# Redesigning a minibinder against a leucine-responsive regulatory protein

The target was the leucine-responsive regulatory protein of Alphaproteobacteria, a member of a family of transcription regulators. Its binding site combined an exposed β-strand, a neighbouring helix and nearby loops. All structures and outcomes described here were computed, and none was measured.

Target sequence: MDDLDLKILRILQSDSRMTVAEIGKQVGLSSSPCWKRINKLTKDKIIIKHTAILNQKKLGYNLIAFVSIKTANHSEGWLKNFSKKISLMQEVIEFYRMAGDVDYMLKVIVRDIEQYDSFYKKIIEIEGLKEVSSRFSMEMIKNDISVPI

Starting binder, 64 residues: GKKTIKATEKDPDFELSLDLSIDGKNPSADFTLKTKNPKTAKRIHKVQKKFIKIMKEFMEEVKQ

Here is the predicted structure of the unmutated complex.
Amino acid sequence: MDDLDLKILRILQSDSRMTVAEIGKQVGLSSSPCWKRINKLTKDKIIIKHTAILNQKKLGYNLIAFVSIKTANHSEGWLKNFSKKISLMQEVIEFYRMAGDVDYMLKVIVRDIEQYDSFYKKIIEIEGLKEVSSRFSMEMIKNDISVPI
Amino acid sequence: GKKTIKATEKDPDFELSLDLSIDGKNPSADFTLKTKNPKTAKRIHKVQKKFIKIMKEFMEEVKQ
Repeated sequence: MDDLDLKILRILQSDSRMTVAEIGKQVGLSSSPCWKRINKLTKDKIIIKHTAILNQKKLGYNLIAFVSIKTANHSEGWLKNFSKKISLMQEVIEFYRMAGDVDYMLKVIVRDIEQYDSFYKKIIEIEGLKEVSSRFSMEMIKNDISVPI
Repeated sequence: GKKTIKATEKDPDFELSLDLSIDGKNPSADFTLKTKNPKTAKRIHKVQKKFIKIMKEFMEEVKQ
């Protein structure tokens, strides 16, 4: 991967609807070699998928919670089943296994506190949890999904 | 001027806690469940409903 590939990637992270010709013009390539580079980046899984970024507030999703979980069971089988259950919950948009005194961290997006309550009830039905702690976001100051290339 | 709301429900098998505060314009909310026995899930729901009501009233107060 070279400096031209990095320039292409920066453009795509900013506006993935630009045509191959427009991207090529900005990086000094004609359409064919630009297209070939983009296809190779996709084949090599540097570009994973194309998607739209949505304004959650305008769609009525006004509550973000960061949920910390400590588990009582640490067996591989239990953890795989737990991870599968959490990954299937639509409200959970980020899911991390943590280093330190917390085992997992979730980023949860819901419309309001009532929808959060419904989500929380699903979580506490999972056996083997030691602690569930939620902190609510008061303001989203920055939410940039770009890789800083 | 800060305001703090703390509520705790303890049981041999679980502890639910709520820690809400406003310090000027800096609100904070922490809602914690510690559980040792999954058979307590029904009782947890009852207590959780109480805590969600308190949290809902707090969130309305934080909205200016």

The binder's third strand paired with the target strand running from K130 to F136, while its helix lay against the target helix spanning I113 to E125. Each variant was made from the working design, the best one so far, and compared with it. Mutations always refer to the binder.

## 1. A29D

A29, in the binder's pairing strand, rested against target F136. With aspartate there, the variant scored below the working design and was dropped. No reliable bound arrangement emerged, possibly because a charge is costly to bury beside an aromatic ring.

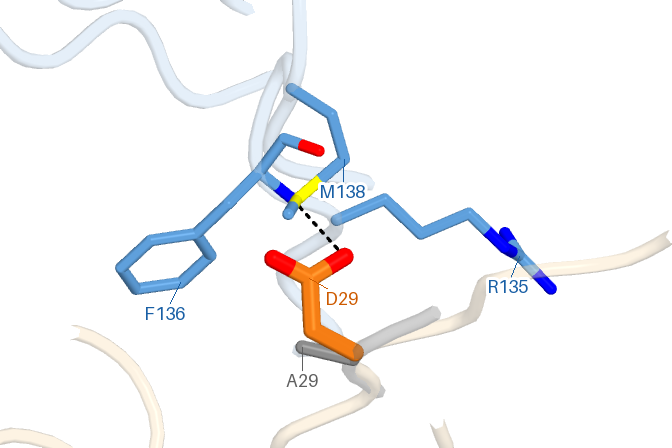
A29D is shown near target R135, F136 and M138, with the old side chain gray, the new one orange and target residues blue. Only one of the repeated predictions is pictured each time, with dashes for its possible hydrogen bonds; a bond that most other predictions lack is treated as absent in the text.

## 2. F31I

F31, in the same strand, contacted target Y120 and made a backbone hydrogen bond with S134. Isoleucine strengthened the modelled interaction and entered the working design.

I31 kept the backbone bond but leaned on target F136. Binder A29 gained a backbone bond to F136, although Q48 lost its bond to target D117. A smaller, β-branched side chain, well suited to strands, may have let the two strands pair more fully.

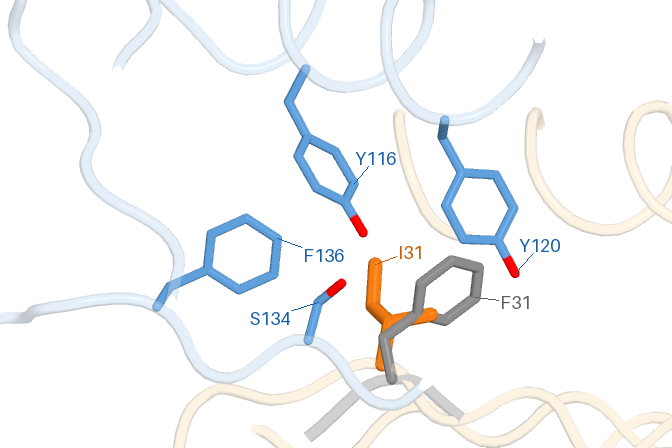
F31I is shown with target Y116, Y120, S134 and F136.

## 3. I22Y/M55F

I22, in the second strand, had no lasting contact with the target, while helix residue M55 lay against target I113 and F136. Predicted binding was essentially unchanged, and neither mutation was kept. Y22 stayed out of the interface and F55 met the same partners as methionine, suggesting that the ring added little.

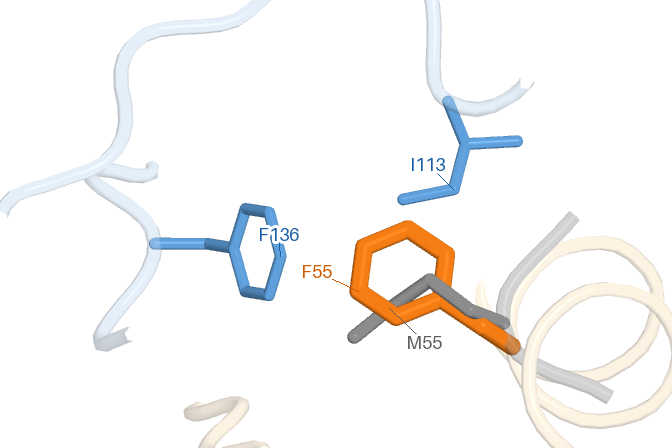
M55F is shown with target I113 and F136.

## 4. P38R

P38, in the loop after the pairing strand, touched target E127. The arginine variant scored above the working design and replaced it. R38 preserved the contact and added a salt bridge to E127, so the gain probably came from offering a positive charge to an acidic loop.

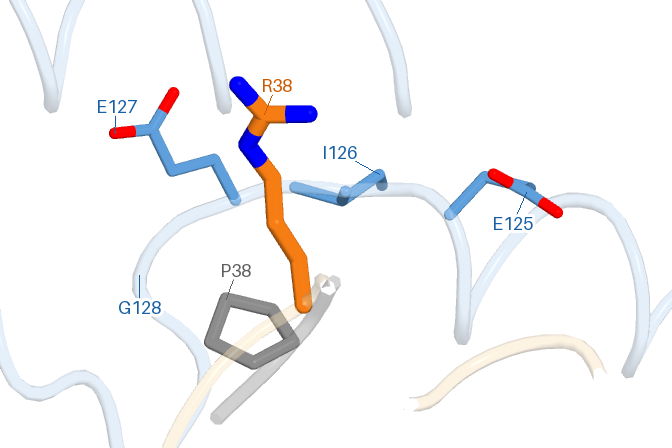
P38R is shown beside target E125, I126, E127 and G128.

## 5. D30S/T35I/Q48H

In the strand, D30 formed a salt bridge with target R135, and T35 met target K130 through packing and a backbone bond. Helix residue Q48 touched target Y120. Predicted binding was stronger, and all three mutations were carried forward.

S30 still touched R135, without the salt bridge. I35 extended its packing to target L129, while H48 lay against target Y116, D117 and Y120 and hydrogen-bonded to D117. Elsewhere, binder R38 lost its salt bridge and M59 its contact with target L63. The broader packing may have outweighed these losses, but no single mutation could be credited.

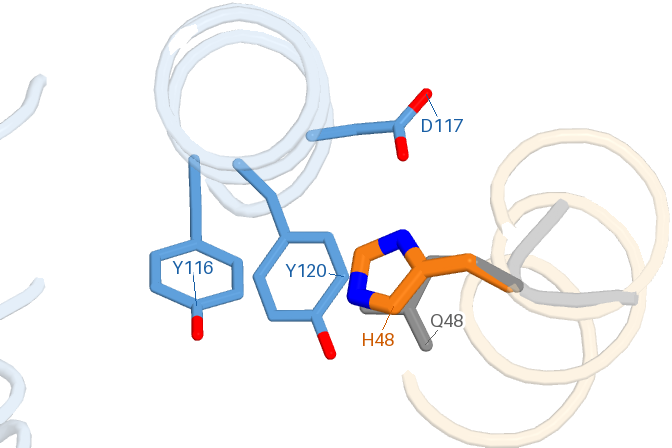
Q48H is shown with target Y116, D117 and Y120.

## 6. A29S

A29 now both touched target F136 and shared a backbone bond with it. Serine weakened the modelled interaction, so alanine stayed.

S29 kept both contacts and even added a hydrogen bond to the F136 backbone, so the contacts alone did not explain the decline. As with aspartate, stripping water from a polar group may have cost more than it returned.

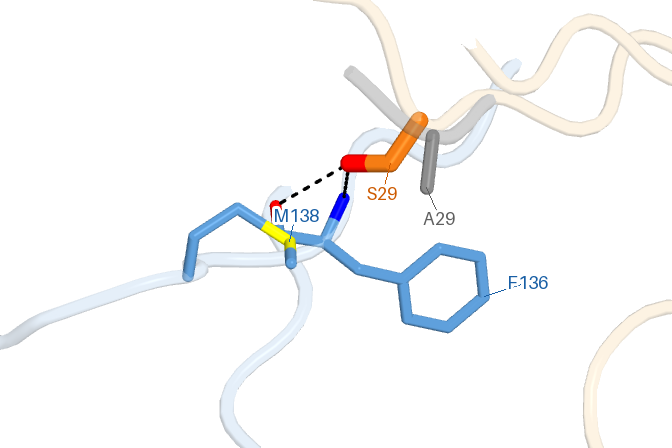
A29S is shown beside target F136 and M138.

## 7. L33R/I52K

Strand residue L33 packed against target V132 and bonded to its backbone, while helix residue I52 touched target I113 and D117. The variant scored far below the working design and was discarded.

The binder could no longer be placed on the target with confidence. Putting charges into largely nonpolar surroundings was a likely cause, though the two effects could not be separated.

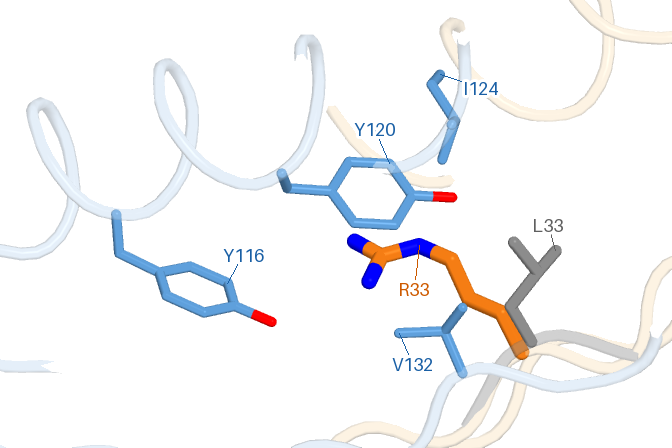
L33R is shown near target Y116, Y120, I124 and V132.

## 8. S30D/H45E

S30 touched target R135, and helix residue H45 lay against target D117 and K121, hydrogen-bonding to D117. Predicted binding was weaker, and the pair was set aside.

D30 touched R135 without recovering its original salt bridge. E45 contacted target K121 and I124, lost the D117 bond and sat close to the negative charge of target E125. Repulsion there plausibly contributed.

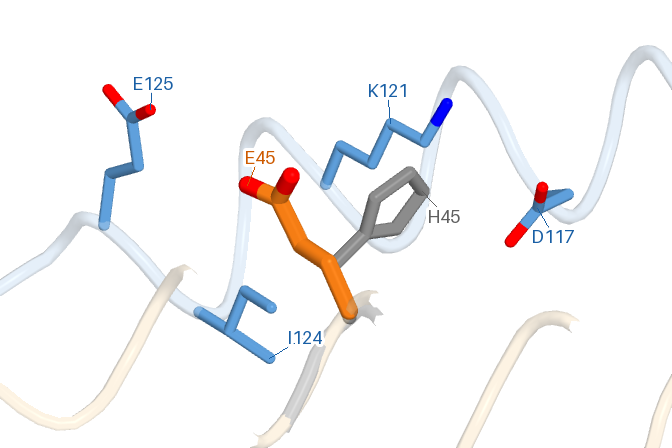
H45E is shown with target D117, K121, I124 and E125.

## 9. L33M/M55Y

L33 sat against target V132, and M55 against target I113 and F136. The modelled interaction got weaker, leaving the working design as it was.

M33 reached further, to target Y120 and I124, and Y55 kept methionine's partners. However, binder H45 lost its bond to target D117, and binder K49 approached the like-charged target K121. The new side chains may have shifted the helix unfavourably.

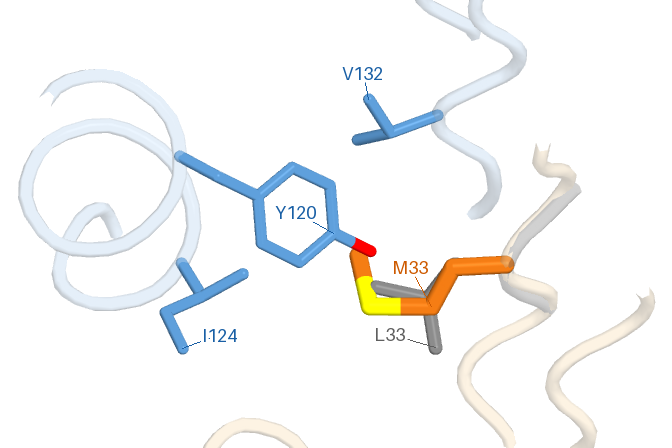
L33M is shown with target Y120, I124 and V132.

## 10. L16N/A29S

L16, in the second strand, only grazed target Y120, and A29 packed against target F136. This variant scored below the working design and was not kept.

N16 remained marginal, while S29 bonded to the F136 backbone but no longer packed against that residue. Binder L33, A41 and H45 also lost contacts. Since A29S had been unfavourable alone, it could account for the result.

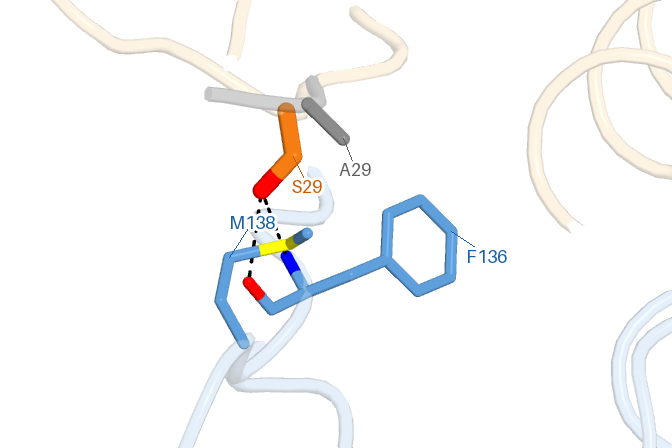
A29S is shown with target F136 and M138.

## 11. P27W/H48F

Strand residue P27 touched target M138. H48 lay against target Y116, D117 and Y120, with a hydrogen bond to D117. The variant scored about level with the working design, which was retained.

W27 spread across target F136, S137 and M138, and F48 preserved histidine's packing without its hydrogen bond. Binder I31, L33 and H45 lost contacts too, so gains and losses may have cancelled.

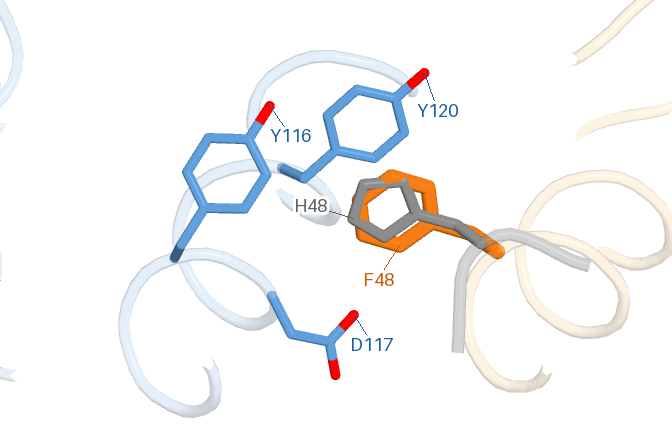
H48F is shown with target Y116, D117 and Y120.

## 12. L16M/M55L

L16 lay at the fringe of target Y120, and M55 contacted target I113 and F136. Together, the mutations strengthened the modelled interaction and were adopted.

The contacts at both positions were unchanged and offered no explanation. Elsewhere, binder R38 gained hydrogen bonds to the backbone of target E125 and I126, and binder M59 regained target L63. The binder may have settled slightly differently, with leucine perhaps also favouring the helix.

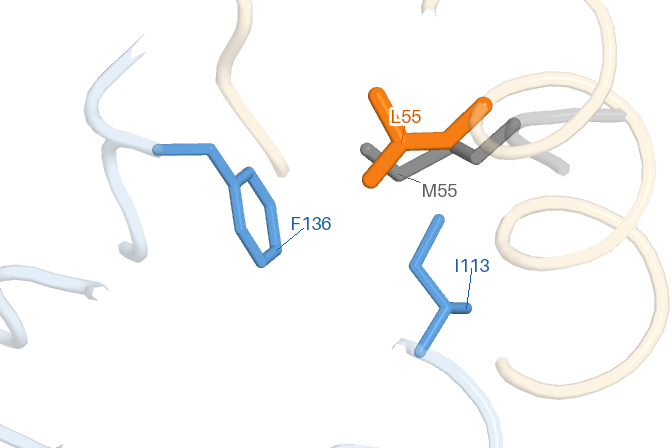
M55L is shown with target I113 and F136.

## 13. A41L

A41, early in the helix, just brushed target I124 and E125. Leucine made no appreciable difference to predicted binding and was not adopted.

L41 packed against I124, but binder L33, I35 and H45 lost contacts and K49 neared the positive charge of target K121. The added bulk appeared to trade one contact for others.

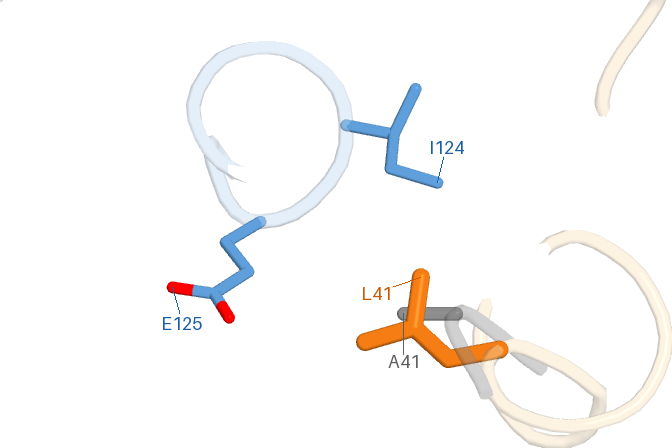
A41L is shown beside target I124 and E125.

## 14. I35L/R38P/H48Q

I35 packed against target L129 and K130. R38 lay along target E125 to E127, bonding to the backbone, and H48 contacted target Y116, D117 and Y120. Predicted binding was far weaker, and the variant was rejected.

L35 kept isoleucine's contacts, but P38 made no persistent ones. Q48 bonded to D117 yet packed only against Y120, and binder H45 lost its hold on D117. Despite some new packing elsewhere, releasing the target loop and loosening the helix contacts probably caused the decline.

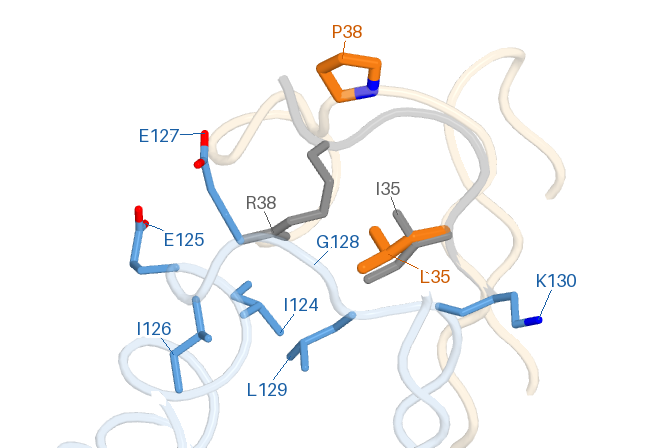
R38P and I35L are shown along the target segment from I124 to K130.

## 15. T32S/A41V/K49L

Strand residue T32 touched target E131 and S133 and hydrogen-bonded to S133. In the helix, A41 grazed target I124 and E125, and K49 formed a salt bridge with target D117. The modelled interaction held about steady, and none of the mutations was kept.

V41 packed against I124, whereas S32 and L49 made only glancing contacts. The nonpolar gain may have offset the polar losses, or those bonds may have contributed little.

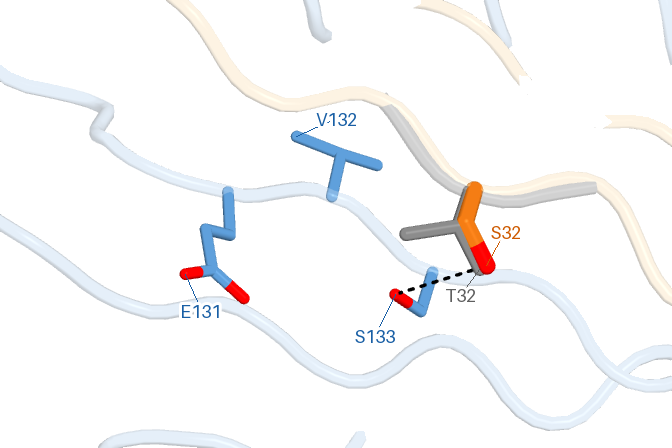
T32S is shown with target E131, V132 and S133.

## 16. P27A/I52A

P27 touched target M138, and I52 lay against target I113 and D117. The variant scored above the working design, and both mutations were kept.

A27 still contacted M138, while A52 withdrew almost entirely from its partners. Binder H48 gained a hydrogen bond to target Y116, although R38 lost its bonds to the target backbone. Less bulk at 52 may have let the helix sit better, or removing proline may have eased the strand; the variant did not distinguish these.

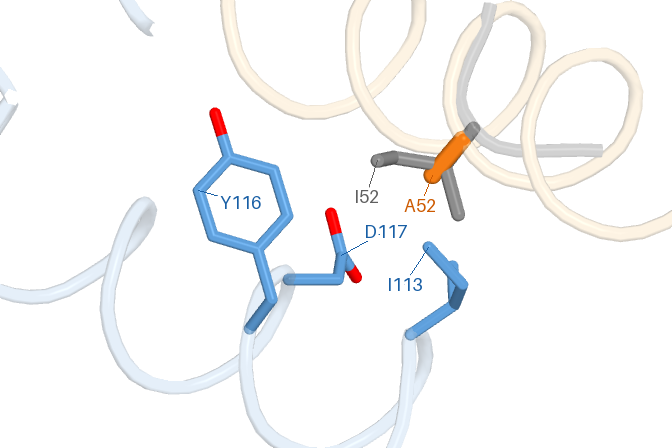
I52A is shown with target I113, Y116 and D117.

## The final design

The last variant was the best overall. It carried L16M/P27A/D30S/F31I/T35I/P38R/Q48H/I52A/M55L and scored far above the starting binder, with a confidently predicted interface.

Final sequence: GKKTIKATEKDPDFEMSLDLSIDGKNASASITLKIKNRKTAKRIHKVHKKFAKILKEFMEEVKQ

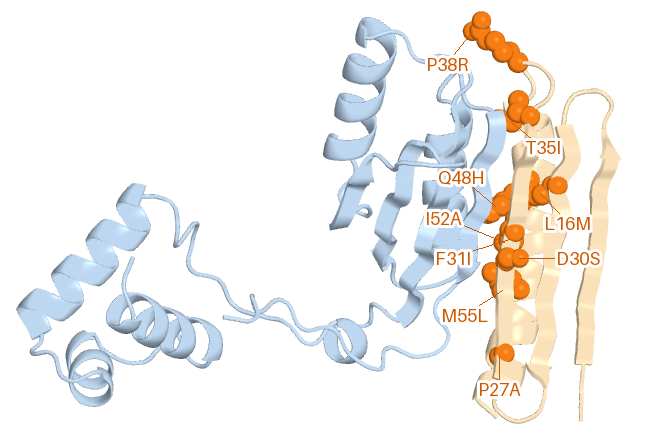
The final complex is shown with the target pale blue, the binder pale orange and the side chains that differ from the start as orange spheres.

## What the target wants from a binder

The predictions favoured a strand whose positions 29, 31, 33 and 35 made backbone bonds with target F136, S134, V132 and K130. These positions suited nonpolar side chains: alanine at 29, isoleucine at 31, leucine at 33 and isoleucine at 35. In the following loop, arginine at 38 complemented target E127, ending in a salt bridge with it.

On the binder helix, the favoured design placed histidines at 45 and 48, hydrogen-bonded to target D117, with H48 also resting against target Y116 and Y120. Alanine sufficed at 52, and leucine at 55 covered target I113 and F136. The choices at 35, 48, 52 and 55 were tested only alongside other mutations, so their individual contributions remained uncertain.

The predictions argued against a polar or charged residue at 29 and, from combined mutations, against positive charges at 33 and 52 or an acid at 45 near target E125. Extra bulk at 27, 41 or 55 brought no predicted benefit in the variants tried.